# Substitutions in a minibinder against a Chloroflexota methyltransferase

The target, a methylated-DNA–protein-cysteine methyltransferase from Chloroflexota, has the sequence: MTTIGKLDNTPVGTIWVAASATGLVSISLWDDEPRFVAEVARLTGHAPDLAAPPGAIVTSALTELDAYLRGELRHFATPIDWAVTKPFQRQALELVCTVGYGRTSTYGAIAAQLGRPGAVRAVGQANATNPIPIIIPCHRILGADGKLHGYGARGGLETKAWLLRLEGSWLI

The starting design, a 70-residue minibinder, has the sequence: MSEFNKLMLAKFPNVLEFDGVTPEKLAEMSPSEIMHYLFGPDGNDPNMDLSEFFDEDEVELVRAHLAAEQ

The predicted pose of the binder on its target:
């Protein structure tokens, strides 16, 4: 069973979250309920239960996201349901999760850590399609030239830059 | 456009867009060249585990196009 919740009026728009009994399955920024419900169904193979209360995992995620966006939280404890990721994507995103608050890494460094230094573009695609932005900190991964190179989460490069500035890792 | 190129555009749209690789430019590349572009040398390794990236029917399509290139 998958439940959903939202956080309105944030610096990154309305944030929607979905969780299974195992953990988070999706976070979306700048989104609305119909689009988010469709995405959750695509990721999990079934529609979320809109009649059910949000549950503890959704509530935990929303509480942590609110505190993070206010600059009051640096580490997330809400569990992730990795079943929504392909095997390579999971491996890449687990390494992305090791990039701490206020730090950055590169797509090439992640590929090298996987033991697949030639797979930089595959890492880029895995990062761009991250189903759980912010909590899986895909915004912390840059190109070797220090450029943002895109942000697959809704809100694009402007949102990525905003998150990096919040964390103190982007100068402008 | 080939079934192989349609699959690659569907599975890797963000990377191709970021690099400015249009469908027309992709059509100028062989399946082996596209695999090397996306995955590096591993993309040309016959032992690569394609199931890490593709569903089962997609793996068959990729393998068939690479074999036909030989």
């Amino acid at each position: 069973m998958t439940t959903i919740g939202k956080l309105d009026n944030t610096p990154v728009g309305t944030i929607w979250v979905a969780a299974s009994a195992t953990g988070l399955v999706s976070i979306s920024l700048w989104d609305d309920e119909p689009r988010f419900v469709a995405e959750v169904a695509r990721l999990t193979g079934h529609a979320p239960d809109l009649a059910a209360p949000p549950g503890a995992i959704v509530t935990s995620a929303l509480t942590e996201l609110d505190a993070y966006l206010r600059g009051e939280l640096r580490h997330f404890a809400t569990p992730i349901d990795w079943a929504v990721t392909k095997p390579f994507q999971r491996q890449a995103l687990e390494l992305v999760c090791t990039v701490g608050y206020g730090r950055t890494s590169t797509y090439g460094a992640i590929a090298a850590q996987l033991g697949r230094p030639g797979a930089v573009r595959a890492v880029g695609q895995a990062n761009a399609t991250n189903p759980i932005p912010i909590i899986i900190p895909c915004h912390r991964i840059l190109g070797a030239d220090g450029k943002l190179h895109g942000y697959g989460a809704r809100g694009g490069l402007e949102t990525k830059a905003w998150l990096l500035r919040l964390e103190g890792s982007w100068l402008i | 456009m080939s079934e192989f190129n349609k699959l690659m555009l569907a599975k890797f749209p963000n990377v191709l867009e970021f690099d400015g690789v249009t469908p027309e430019k992709l059509a100028e590349m062989s399946p082996s060249e596209i695999m090397h572009y996306l995955f590096g040398p591993d993309g040309n390794d016959p032992n690569m585990d394609l199931s890490e990236f593709f569903d089962e029917d997609e793996v068959e399509l990729v393998r068939a196009h690479l074999a036909a290139e030989q």

The site includes target Arg121, Ala122, Gly124, Gln125 and Ala128 in helical structure, a loop from His149 to Gly152, and a patch formed by Lys86, Pro87, Phe88, Gln91 and Arg116. All residues numbered 86 or higher below belong to the target, and the rest to the binder.

Every structure and outcome here is computed from modelled interfaces, and none is measured. Each trial modifies the best design so far, the incumbent, and is compared with it.

## Phe12 to Tyr, Leu38 to Met, Phe39 to Tyr

The first trial puts tyrosine in place of binder Phe12, which lies against target Gln125, methionine in place of Leu38, whose backbone bonds to Ala122, and tyrosine in place of Phe39, which rests on Ala122. Set against the incumbent, the variant is predicted to be a far weaker binder. These contacts persist and Met38 reaches Arg121, but binder Asn14 loses its hydrogen bonds to Gln125. That loss may matter, though no single substitution can be blamed.

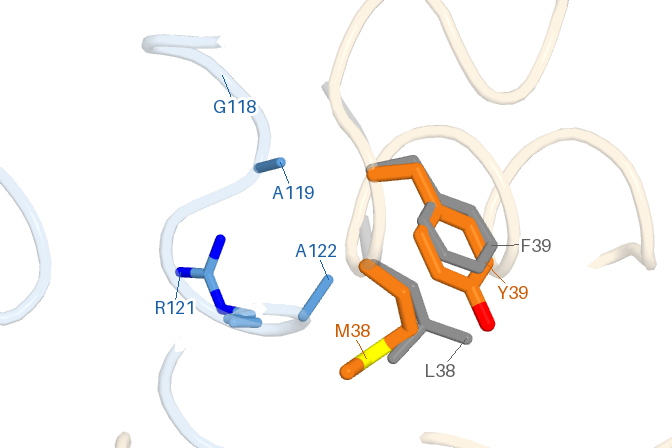
Met38 and Tyr39 near target Gly118, Ala119, Arg121 and Ala122, with old side chains gray, new ones orange and target residues blue. Each close-up shows one of several predicted models, with close polar atoms joined by dashes; the text goes by what most predictions agree on, which may be fewer bonds.

## Lys11 to Tyr, Phe12 to Asn, Glu52 to Gln

Tyrosine stands in place of Lys11, which grazes Gln125, asparagine in place of Phe12, and glutamine in place of Glu52, which contacts Pro87, Gln91 and Arg116. Predicted binding is impaired. Tyr11 and Asn12 meet Gln125, but Asn14 lets go of it. Neutral Gln52 makes a backbone bond to Phe88 and forfeits the Arg116 salt bridge, plausibly part of the cost.

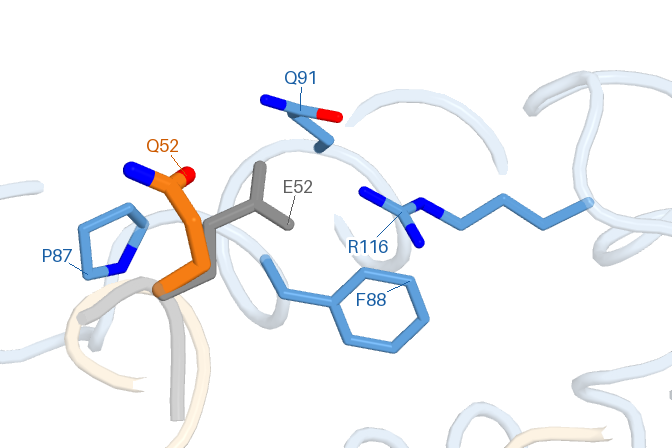
Glutamine in place of Glu52, with target Pro87, Phe88, Gln91 and Arg116.

## Phe12 to Leu, Phe18 to Met, Ser51 to Phe

This trial has leucine in place of Phe12, methionine in place of Phe18, which lies along His149 and Gly150, and phenylalanine in place of Ser51, which skims Pro87. Modelled recognition of the target is far poorer than in the incumbent. No reliable complex emerges, so contacts cannot explain the result.

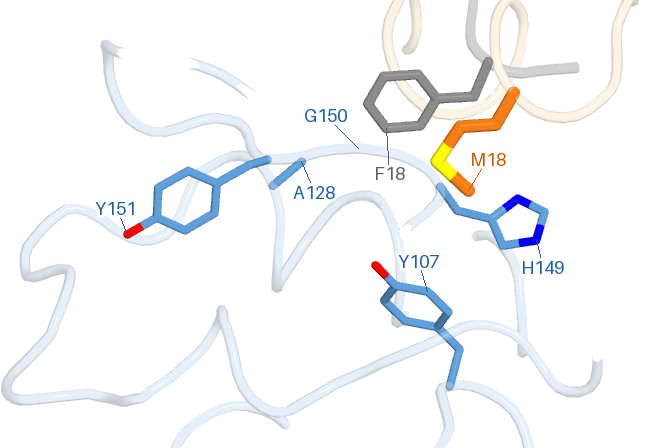
Methionine in place of Phe18, with target Tyr107, Ala128 and His149 to Tyr151.

## Val15 to Phe

Phenylalanine is tried in place of Val15, which nestles among Arg121, Gly124 and Gln125. The variant is a weaker predicted binder than the incumbent. Phe15 keeps the backbone bond to Gln125 but none of valine's packing, and Asn14 also loosens its hold. The space against the target helix probably suits a compact side chain.

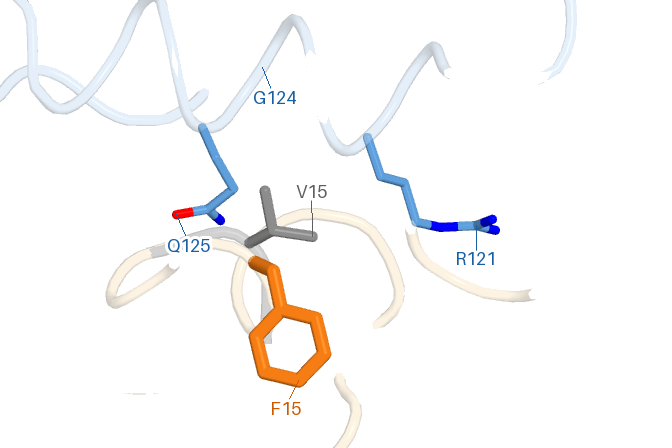
Phenylalanine in place of Val15, with target Arg121, Gly124 and Gln125.

## Phe12 to Gln, Val15 to Gln, Met48 to Val

Glutamine goes in place of both Phe12 and Val15, two neighbours of Gln125, and valine in place of Met48, which has no lasting target contact. Binding is expected to be severely impaired. The binder cannot be placed with confidence. Making two nonpolar contacts polar may be responsible, although Val48 is not excluded.

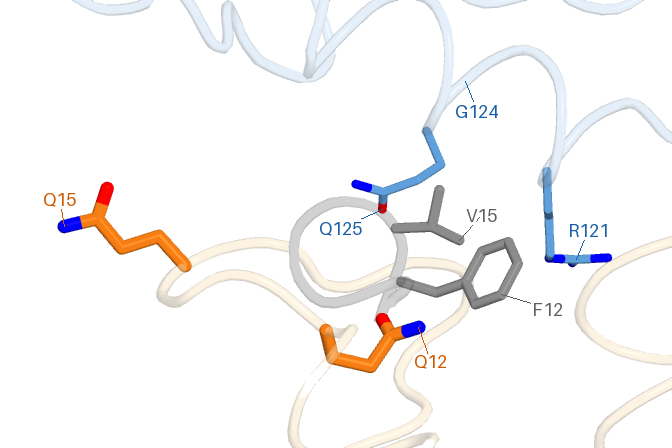
Gln12 and Gln15 laid onto the earlier pose, with target Arg121, Gly124 and Gln125.

## Phe12 to Leu, Leu38 to Arg, Phe54 to Val

Here leucine is in place of Phe12 beside Gln125, arginine in place of Leu38 beside Ala122, and valine in place of Phe54, which brushes Lys86. Predicted recognition is far poorer, and the binding geometry is unresolved. A positive charge near target Arg121 could be unfavourable, as could the removal of two aromatic rings.

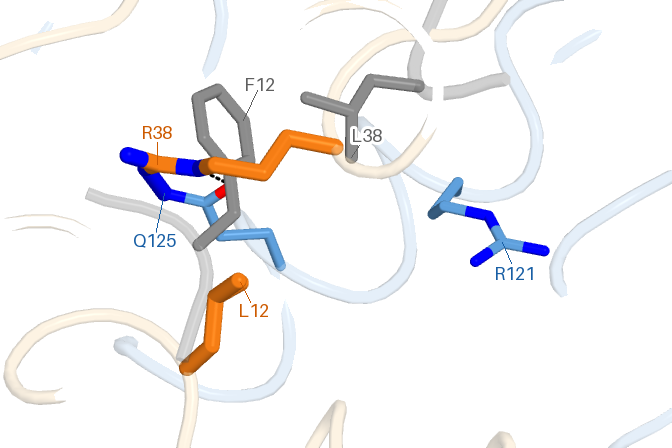
Arg38 and Leu12, with target Arg121 and Gln125.

## Phe53 to Leu

The substitution is leucine in place of Phe53, a loop residue resting against target Phe88. The variant is computed to bind more weakly than the incumbent. Leu53 still meets Phe88, but Asn14 and Val15 shed contacts elsewhere. Pairing two aromatic rings may seat the binder better than an aliphatic contact does.

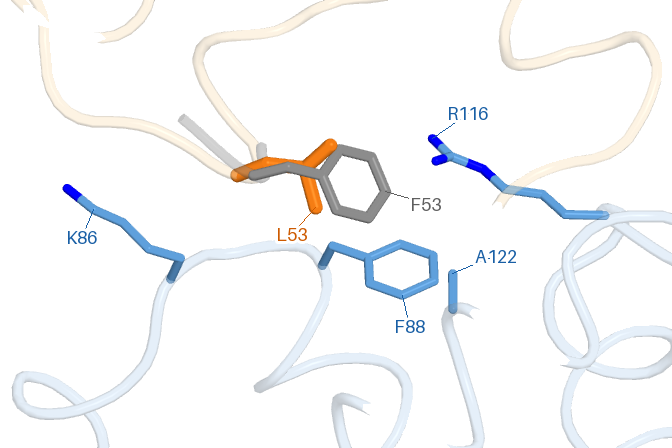
Leucine in place of Phe53, with target Lys86, Phe88, Arg116 and Ala122.

## Asn14 to Asp

Aspartate is tried in place of Asn14, which hydrogen-bonds to Gln125 and lies against Ala128. Predicted binding is improved, and the variant becomes the incumbent. Asp14 retains asparagine's contacts, while Val15 now also reaches Tyr151. A carboxylate of nearly the same shape may accept a stronger hydrogen bond from glutamine, and its charge may suit this arginine-bearing surface.

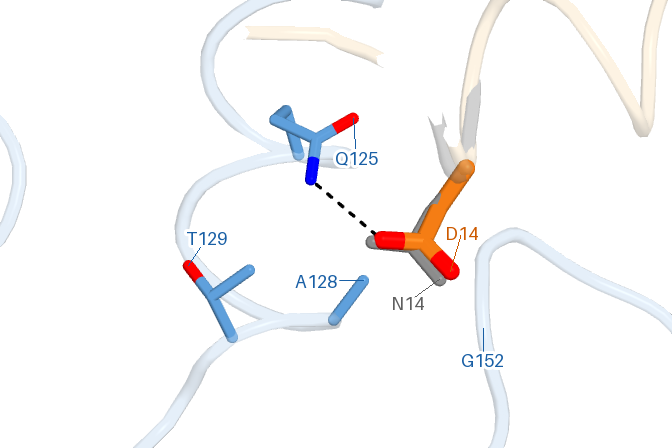
Aspartate in place of Asn14, with target Gln125, Ala128, Thr129 and Gly152.

## Phe53 to Asn

With Asp14 carried forward, asparagine goes in place of Phe53, the partner of target Phe88. Recognition is predicted to be far poorer than in the incumbent, and no dependable arrangement is found. Alongside the milder loss with leucine, this suggests that Phe88 needs a nonpolar partner, preferably aromatic.

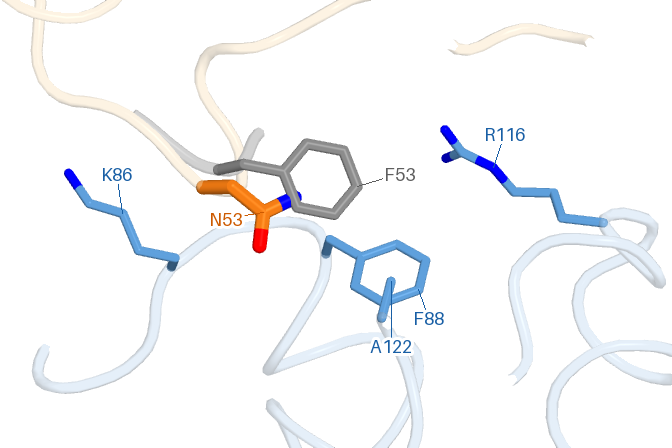
Asn53 laid onto the earlier pose, with target Lys86, Phe88, Arg116 and Ala122.

## Leu38 to Phe

Phenylalanine stands in place of Leu38, which engages Ala122 through its backbone. Set against the incumbent, the variant is a far weaker predicted binder. The backbone bond survives and the ring reaches Arg121, but Val15 loses Arg121 and Asp14 loses its hydrogen bonds to Gln125. The added bulk seems to disturb the seating of the binder's first helix.

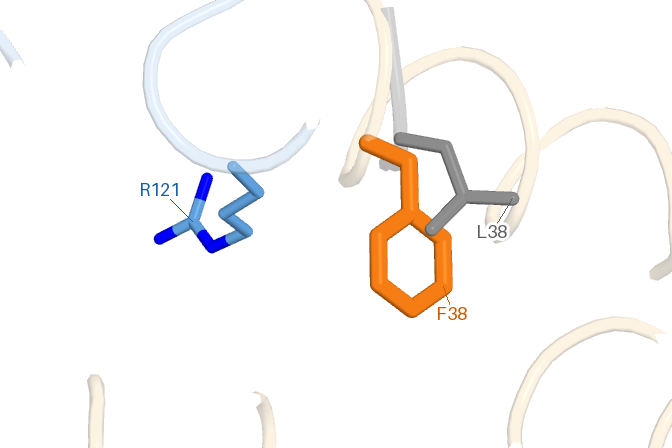
Phenylalanine in place of Leu38, beside target Arg121.

## Lys11 to Met, Asp14 to Gly, Phe18 to His

This trial puts methionine in place of Lys11 at the edge of Gln125, glycine in place of Asp14, which bonds to Gln125, and histidine in place of Phe18, which spans His149 to Tyr151. Modelled binding is impaired. Met11 gains a backbone bond to Gln125 and His18 bonds to His149, but Gly14 makes only glancing contact and Val15 loses its backbone bond. The weakened hold on Gln125 is a likely contributor.

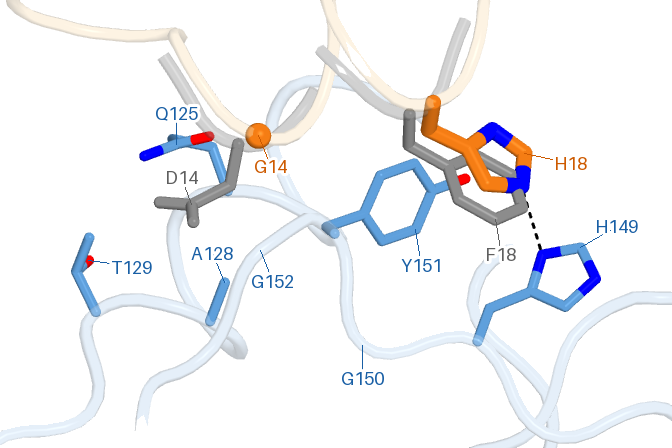
Gly14 and His18, with target Gln125, Ala128, Thr129 and His149 to Gly152.

## Pro13 to Glu, Asp42 to Thr, Asp55 to Thr

Glutamate goes in place of Pro13, which grazes Gln125, and threonine in place of both Asp42 and Asp55, which form salt bridges with Arg116 and Lys86 respectively. Predicted recognition is far poorer. None of the new residues holds a steady contact, the binder shifts, and Tyr37 loses its hydrogen bonds to Arg121. The two acids may have helped orient the binder on this basic patch.

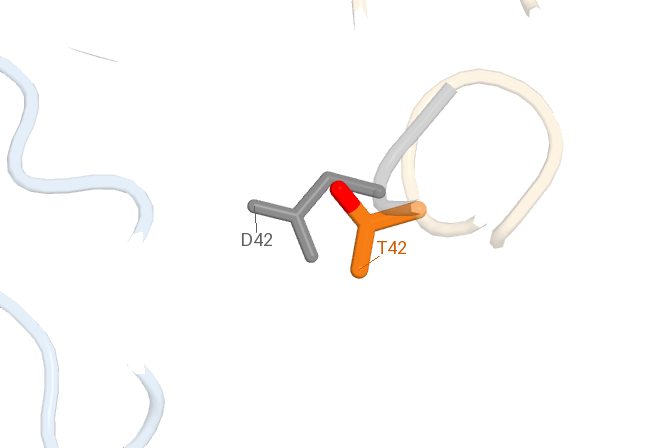
Threonine in place of Asp42, with the old binder laid onto the new pose and no target residue near enough to draw.

## Asp55 to Trp

Tryptophan is tried in place of Asp55, the salt-bridge partner of target Lys86. The variant is expected to be a far weaker binder than the incumbent, and its position on the target is uncertain. A bulky, neutral ring presumably cannot stand in for the charge pair.

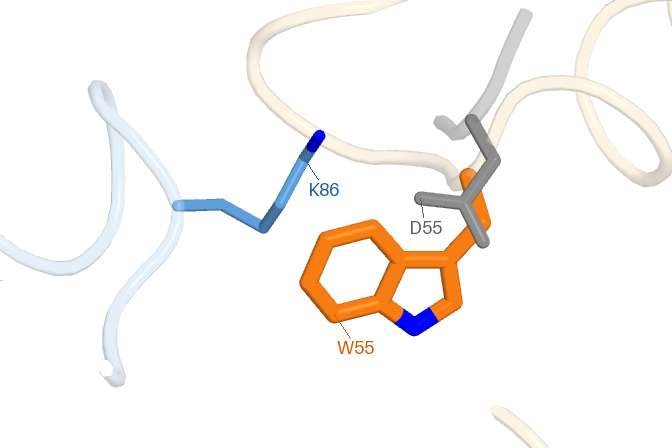
Tryptophan in place of Asp55, beside target Lys86.

## Phe18 to His, Phe39 to Lys, Asp55 to His

Histidine goes in place of Phe18 at the His149 loop, lysine in place of Phe39 at Ala122, and histidine in place of Asp55 at Lys86. Computed binding is severely impaired, with no trustworthy complex to inspect. Removing the acid at 55 again accompanies a large loss, though a lysine near the target's arginines could also contribute.

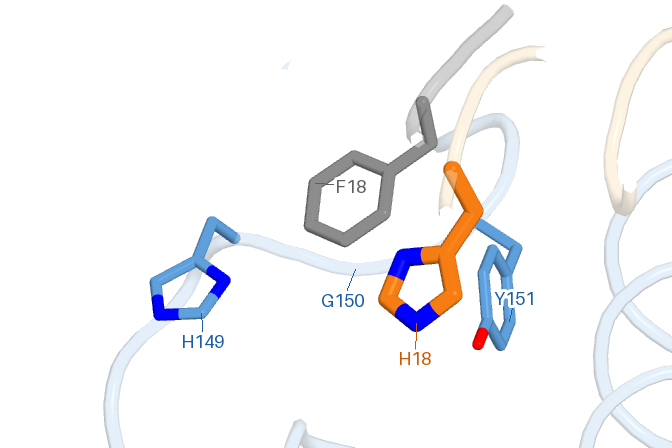
His18 laid onto the earlier pose, with target His149, Gly150 and Tyr151.

## Phe12 to Tyr, Phe18 to Glu, Phe39 to Tyr

Tyrosine stands in place of Phe12 and Phe39, which contact Gln125 and Ala122, and glutamate in place of Phe18 at the His149 loop. Predicted recognition is improved over the incumbent, and all three substitutions are carried forward. The tyrosines keep the former contacts, while Glu18 hydrogen-bonds to His149 and still lies against Tyr151. That bond may help, but its contribution is not isolated.

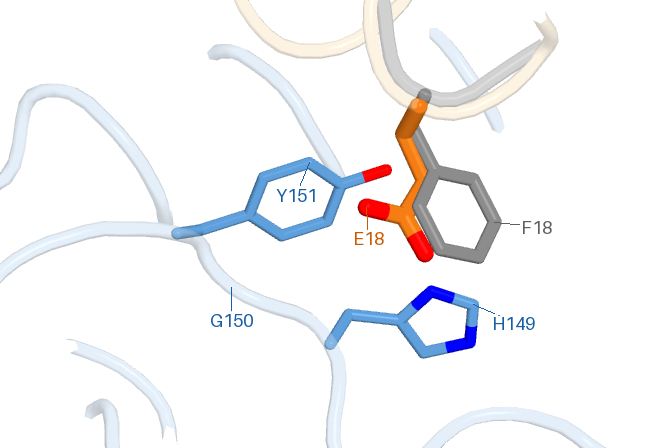
Glutamate in place of Phe18, with target His149, Gly150 and Tyr151.

## Pro13 to Arg, Glu18 to His, Tyr39 to Phe

This trial has arginine in place of Pro13 near Gln125, histidine in place of Glu18, which bonds to His149, and phenylalanine in place of Tyr39 at Ala122. The variant is predicted to be a roughly equivalent binder, and the incumbent stays. Arg13 remains peripheral, Phe39 still meets Ala122, and His18 keeps only Tyr151. Unless the effects cancel, neither the His149 bond nor the hydroxyl at 39 is essential.

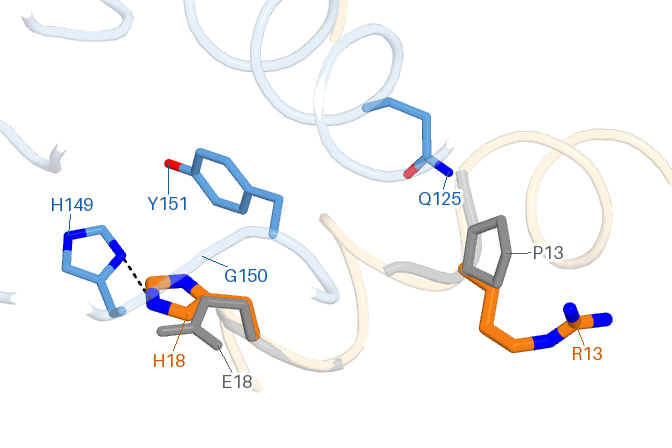
His18 and Arg13, with target Gln125 and His149 to Tyr151.

## Leu38 to Met

Methionine alone goes in place of Leu38, whose backbone bonds to Ala122. Predicted binding is impaired. That bond remains, and binder Glu52 loses its hydrogen bond to Gln91, which explains little. Leucine's branched shape may best support this part of the binder. The result also makes Met38 a suspect in the first trial, whose two tyrosines now sit in the incumbent.

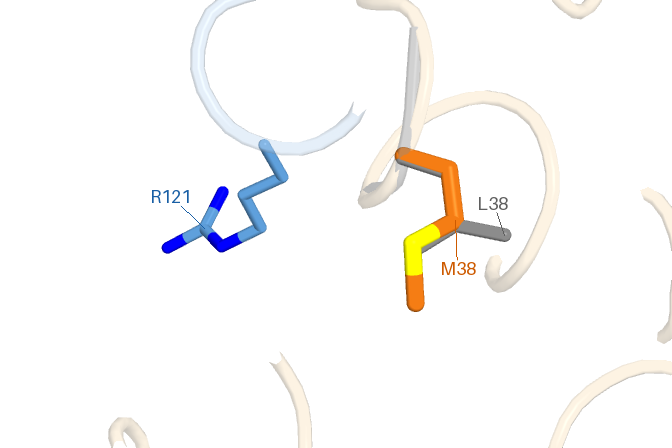
Methionine in place of Leu38, beside target Arg121.

## Pro13 to Lys, Glu18 to Tyr, Val62 to Ile

Lysine stands in place of Pro13 at the fringe of Gln125, tyrosine in place of Glu18, which contacts His149 and Tyr151, and isoleucine in place of Val62, which has no stable target contact. Modelled recognition is improved, and the variant becomes the incumbent. Tyr18 bonds to His149 and covers His149 through Tyr151, combining phenylalanine's packing with a polar contact, and Lys11 gains a backbone bond to Gln125. Lys13 only skims the target and Ile62 stays clear, but either could help indirectly.

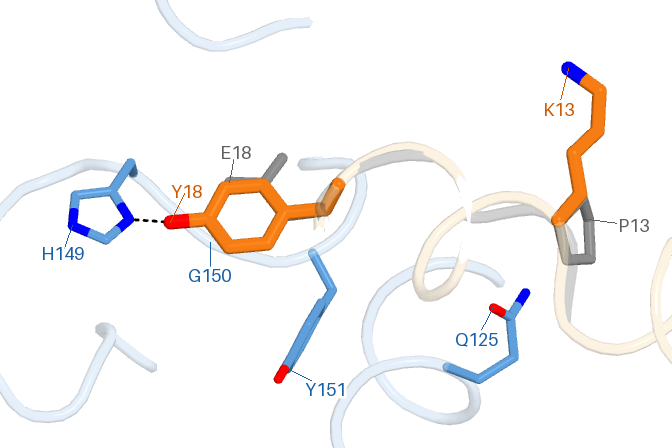
Tyr18 and Lys13, with target Gln125 and His149 to Tyr151.

## The resulting design

The best design overall has the sequence: MSEFNKLMLAKYKDVLEYDGVTPEKLAEMSPSEIMHYLYGPDGNDPNMDLSEFFDEDEVELIRAHLAAEQ

It differs from the start at Tyr12, Lys13, Asp14, Tyr18, Tyr39 and Ile62. Its interface is modelled with confidence, and its predicted binding is far better than that of the starting design.

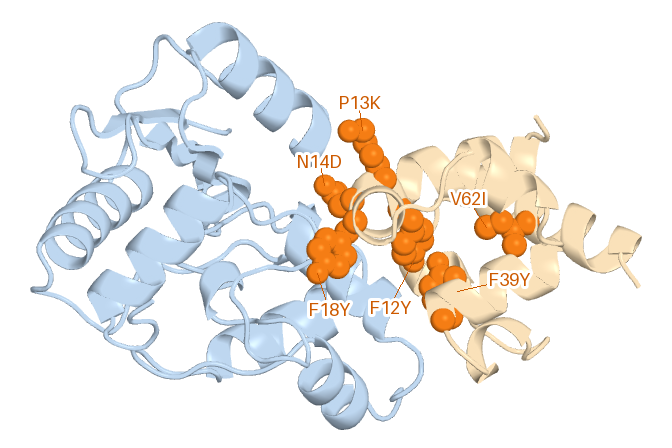
The final complex, with the target pale blue, the binder pale orange and the substituted side chains as orange spheres.

## What the target asks of a binder

The predictions favour a close hold on target Gln125 by the binder's first helix, with aspartate at 14, compact valine at 15 and, less certainly, an aromatic ring at 12. Position 18 accepts varied chemistry at the His149 loop, and the best design uses tyrosine. Target Arg121 is held throughout the successive incumbents by binder residues that include the untested Asp19 and Tyr37, while Ala122 is best served by leucine at 38 and phenylalanine or tyrosine at 39.

In the binder's loop, the predictions favour phenylalanine at 53 against target Phe88 and aspartate at 55 against Lys86. On evidence from combined substitutions only, they also favour keeping the acids at 42 and 52 for Arg116. They count against a bulky ring at 15, replacing Leu38, a polar residue at 53, and removing the negative charges that face the target's basic residues.